The target is an iron chaperone from Cellulomonas, or possibly one domain of it: MTDDVEAYFASAPEPHRTTLLAMRATLAELLPEAVETISYGLPTFTVGGKGVAGIGFAARHCQYLPMSGAVTTTLADQLTGYSTSKGAVRVPVDAPLPRELLAALVEARLTEIAAKRG

The starting antibody Fv, with heavy (HC) and light (LC) chains each numbered sequentially: VH: QVQLVQSGAEVKKPGASVKVSCKASGYTFIDYLMHWVRQAPGQRLEWMGWISLRTGTARYSQKFQDRVTITRDTSTTTAYMELSSLRSEDTAVYYCALEDSAKGESIIDIWGQGTMVTVSS VL: DIVMTQSPDSLAVSLGERATINCKSSQSLLDSVDGLNYLAWYQQKPGQPPNLLIYWASTRASGVPDRFSGSGSGTDFTLTISSLQAEDVAVYYCHQGYSFPDTFGGGTKVEIK

All structures and effects on binding here are estimates from structure prediction, not measurements.

The first variant combined HC R59K, HC S101G and LC D102S, for a large predicted loss. It could not be placed reliably on the target. HC R59 in CDR-H2 had rested against target P13, and HC S101 had only grazed the target, while LC D102 in CDR-L3 had formed a salt bridge with target R60. Removing that charge was the likeliest cause, though it was not tested alone.

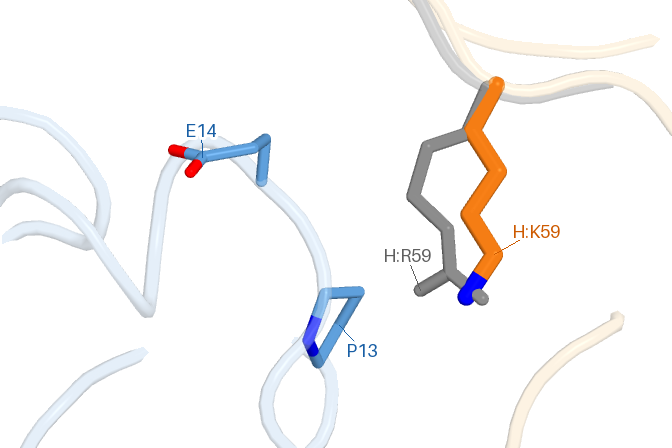
HC R59K, overlaid on the earlier pose near target P13 and E14, with the old side chain gray, the new one orange and target residues blue. Here and below, any dashes link polar atoms that lie close in one sampled model; the description keeps to bonds found in a majority of the models.

HC E99D, LC D31N and LC Y38E together gave a predicted gain. In CDR-H3, the shorter D99 kept a salt bridge to target R60. In CDR-L1, N31 turned a marginal contact into a hydrogen bond with target H61, and E38 traded tyrosine's packing on H61 for a salt bridge with target R90. These polar pairings plausibly helped, and all three mutations entered the working design.

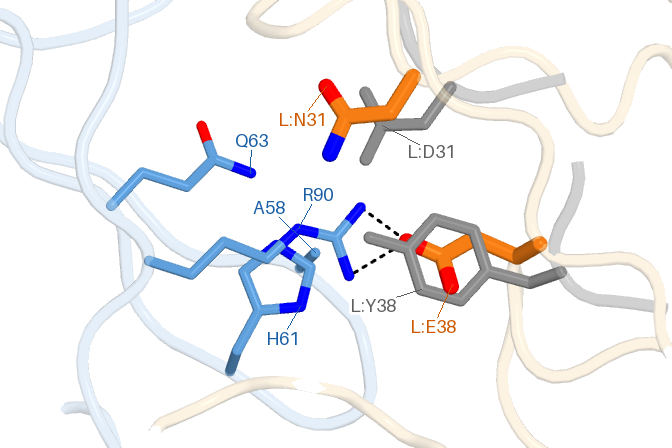
LC D31N and Y38E with target H61, Q63 and R90.

With HC S106A, LC N31D and LC D102E, predicted binding was essentially unchanged. A106 in CDR-H3 still hydrogen-bonded to target R60 through its backbone, which needs no hydroxyl. E102 kept the R60 salt bridge and added packing, while D31 additionally reached target Q63 and R90. The extra contacts brought no evident benefit, and the working design stood.

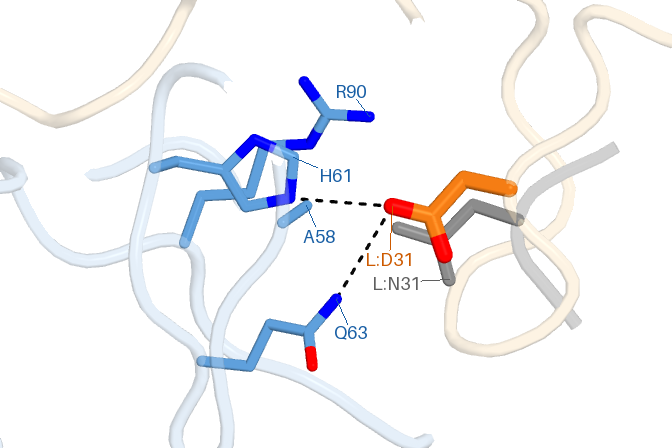
LC N31D with target H61, Q63 and R90.

Pairing HC R54L with LC N31D produced a predicted loss. In CDR-H2, leucine still lay against target D94 but could not replace arginine's salt bridge. D31 again paired with target R90. Since N31D had been tolerated in the previous combination, the missing bridge to D94 was the stronger suspect.

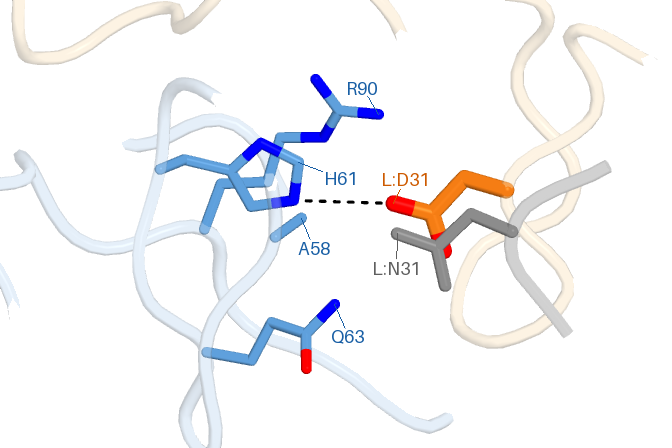
LC N31D beside target A58, H61, Q63 and R90.

HC R59L with LC W56S made little predicted difference and was not kept. L59 let go of target P13, and S56 in CDR-L2 lost tryptophan's faint contact with target S83 and R90. Neither original side chain seemed essential. Several contacts with target R60 also disappeared, so the contacts did not fully explain the tolerance.

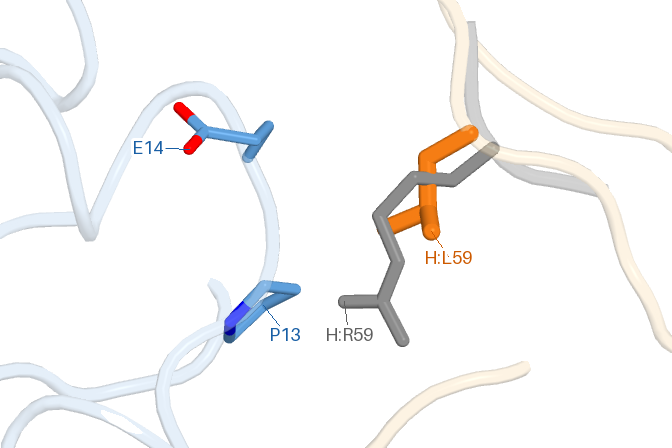
HC R59L near target P13 and E14.

A large predicted loss followed LC E38I and LC D102R, which left no dependable binding pose. Isoleucine removed an acid facing target R90, and arginine put a positive charge where an acid had met target R60. Lost attraction and added repulsion could both have contributed.

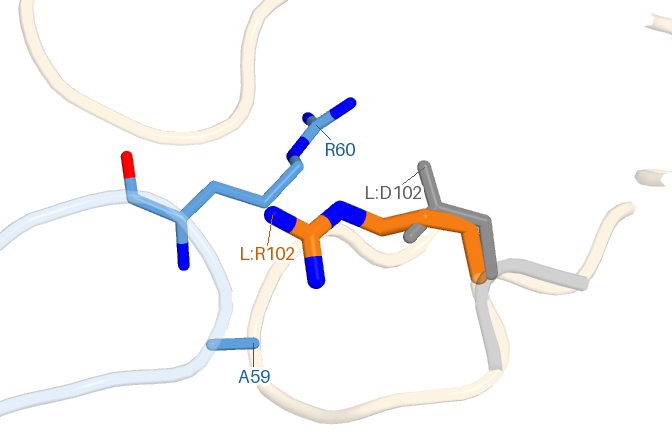
LC D102R, overlaid on the earlier pose near target A59 and R60.

HC S52H and LC V33N brought a large predicted loss, with the binder's placement uncertain. The small S52 in CDR-H2 had hydrogen-bonded to target D94, where a histidine ring may not have fitted. V33 in CDR-L1 had nestled against target Q63 and L65, and polar asparagine is a poor partner for leucine.

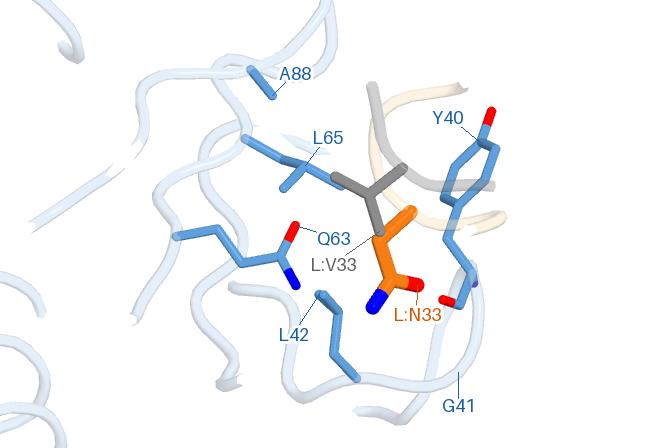
LC V33N with target L42, Q63 and L65.

For HC W50L, K103W and E105L, the result was a large predicted loss. In CDR-H3, W103 extended lysine's contact with target G81 to Y82 and formed a backbone hydrogen bond with S83. However, L105 gave up glutamate's hydrogen bond to S83, and L50 in CDR-H2 no longer reached target H16. Losing tryptophan's broad face at HC 50 may have outweighed the additions.

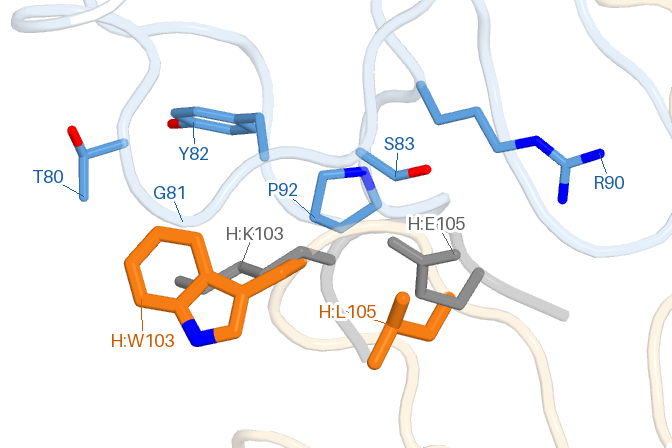
HC K103W and E105L with target G81, Y82, S83 and R90.

Combining HC R59T, HC I107L and LC D34N led to a large predicted loss. T59 left target P13, and L107 in CDR-H3 lost a faint contact with target R60. In CDR-L1, N34 kept aspartate's shape but lacked the charge for its salt bridge to target R90. As leucine had been tolerated at HC 59, this neutralization was the more persuasive explanation.

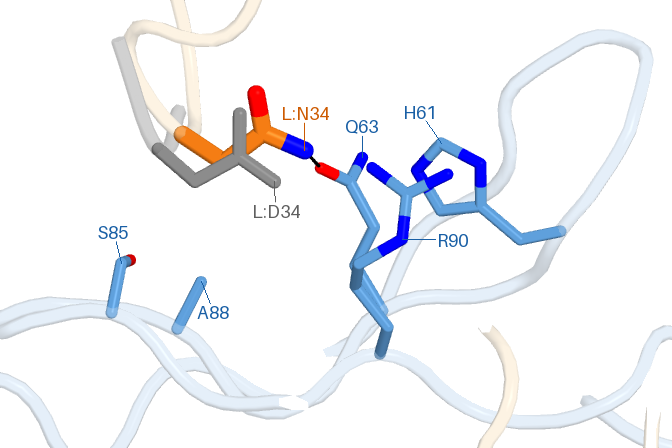
LC D34N with target H61, S85 and R90.

HC L33N and LC L36F left predicted binding about level and were set aside. In CDR-H1, asparagine only brushed target V93, against which leucine had made hydrophobic contact. In CDR-L1, the larger F36 lay against target R90. New packing may have offset the losses, which included the HC D99 salt bridge to target R60.

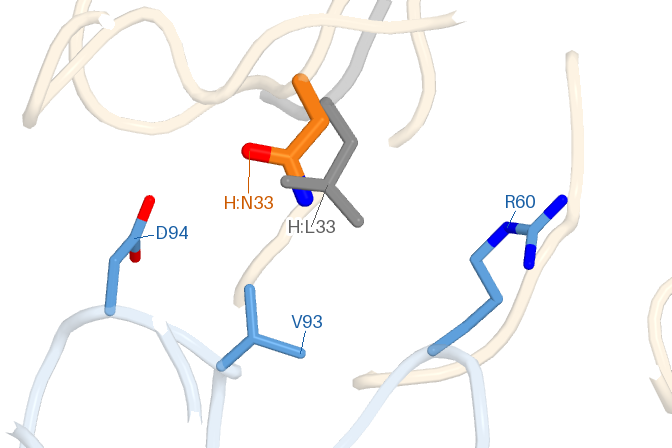
HC L33N with target R60, V93 and D94.

No clear predicted change came from HC L33I, HC S52A and LC G97Q, so the working design stayed. I33 loosened the contact with target V93, A52 lost the hydrogen bond to target D94, and Q97 in CDR-L3 added packing against target R60. The tolerance of alanine suggested that small size mattered more at HC 52 than the hydroxyl.

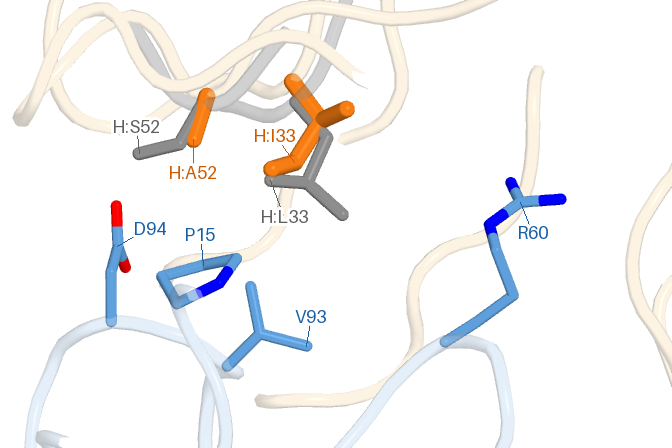
HC S52A and L33I with target P15, V93 and D94.

HC S52R, R54N and G104E caused a large predicted loss, and no reliable pose emerged. They put bulk at position 52, removed R54's salt bridge to target D94, and added a side chain where CDR-H3 passed close to target H61 and R90 through P92. Crowding, lost charge pairing or a disturbed loop could each have been responsible.

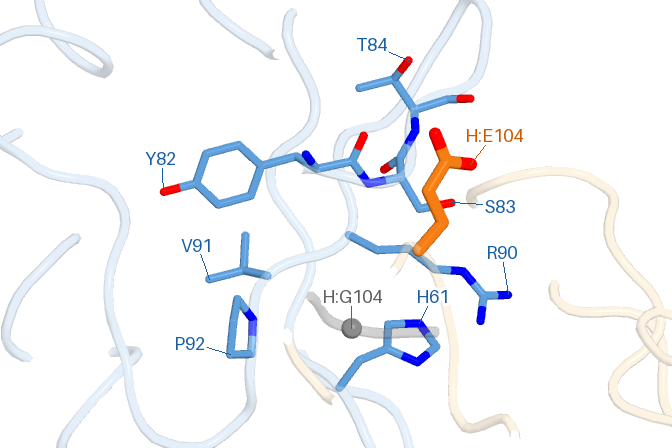
HC G104E, overlaid on the earlier pose near target H61, R90, V91 and P92.

The combination of HC S106P, LC E38P and LC F100W showed a predicted loss. P106 still touched target R60 but lost its backbone hydrogen bond, and P38 gave up the salt bridge to target R90. Proline lacks a backbone NH and may also have strained the loops. Closer packing of W100 in CDR-L3 against target A59 apparently did not compensate.

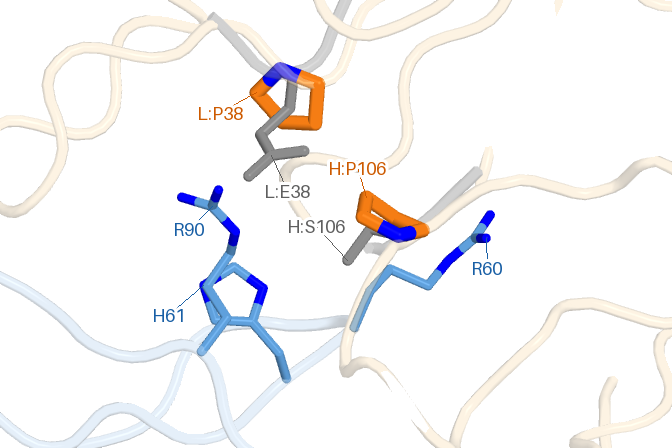
HC S106P and LC E38P with target R60, H61 and R90.

HC E105Y with LC D102E yielded a predicted gain. Tyrosine exchanged one hydrogen bond to target S83 for broad packing along G81, Y82 and S83. The longer E102 both lay against target R60 and kept its salt bridge, while LC N31 shifted its hydrogen bond from target H61 to Q63. D102E had earlier appeared in a neutral combination, which hinted at the aromatic ring as the larger contributor without isolating it. Both mutations joined the working design.

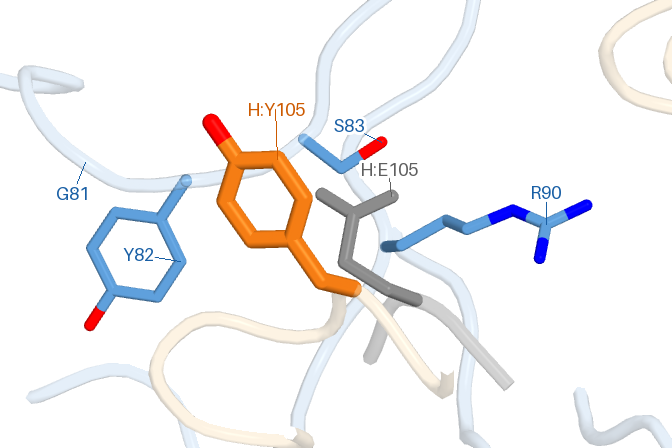
HC E105Y with target G81, Y82, S83 and R90.

HC R59K and LC E38L resulted in a large predicted loss. K59 only grazed target P13, L38 could not pair with target R90, and packing against target P15 and R60 thinned elsewhere. Every variant replacing E38 had fared worse, pointing to its charge, although both variants containing R59K had also done badly.

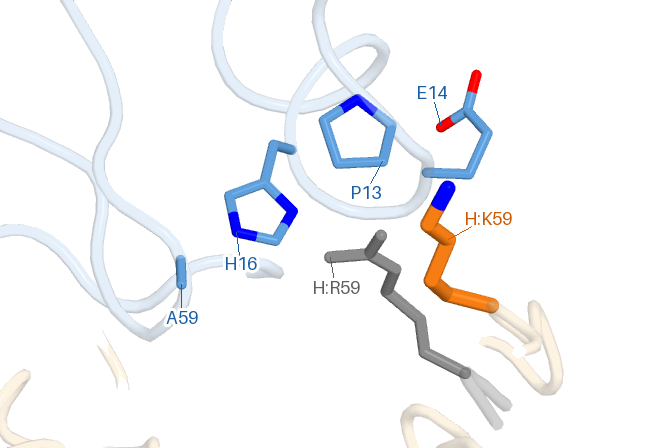
HC R59K near target P13, E14 and H16.

Together, HC L33N, T55V and S106A gave a predicted loss. N33 again slackened the contact with target V93, while V55 in CDR-H2 pressed against target P15 and D94, and A106 bonded to target R60 through its backbone. Neighboring HC W50 and S52 lost packing on target H16 and D94. Similar slippage had been tolerated with L33N before, so the cause remained unclear.

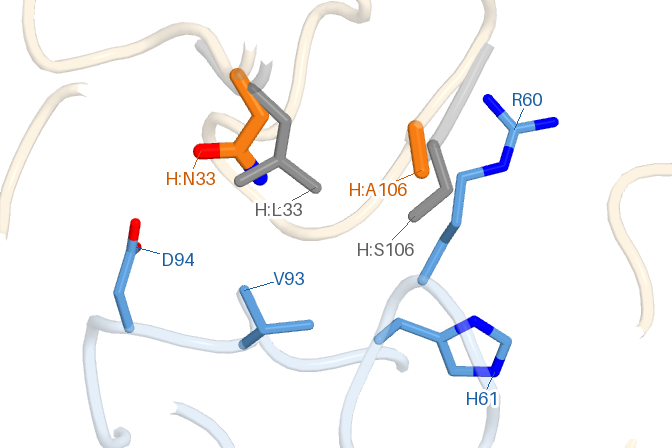
HC L33N and S106A with target R60, H61, V93 and D94.

The best design carried HC E99D and E105Y with LC D31N, Y38E and D102E, a large predicted gain over the start: VH: QVQLVQSGAEVKKPGASVKVSCKASGYTFIDYLMHWVRQAPGQRLEWMGWISLRTGTARYSQKFQDRVTITRDTSTTTAYMELSSLRSEDTAVYYCALDDSAKGYSIIDIWGQGTMVTVSS VL: DIVMTQSPDSLAVSLGERATINCKSSQSLLNSVDGLNELAWYQQKPGQPPNLLIYWASTRASGVPDRFSGSGSGTDFTLTISSLQAEDVAVYYCHQGYSFPETFGGGTKVEIK

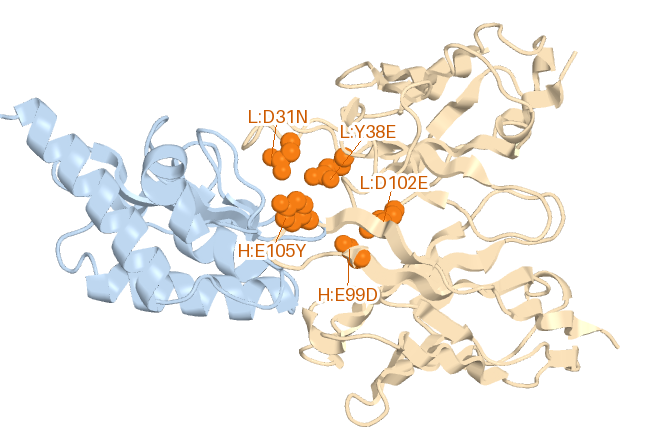
The final complex, with the target pale blue, the binder pale orange and side chains that differ from the start as orange spheres.

Overall, the predictions favored charge complementarity at three target loop or strand residues: HC D99 and LC E102 around R60, LC D34 and E38 against R90, and HC R54 against D94. Around these, they favored aromatic rings at HC 50 for target P15 and H16 and at HC 105 for target G81 through S83, a small residue at HC 52, and nonpolar LC V33 against target L65. They disfavored variants that removed or reversed those charges, enlarged HC 52, or put prolines at HC 106 and LC 38. Because mutations always came in groups, these preferences remained inferences, and extra contacts alone did not ensure a predicted gain.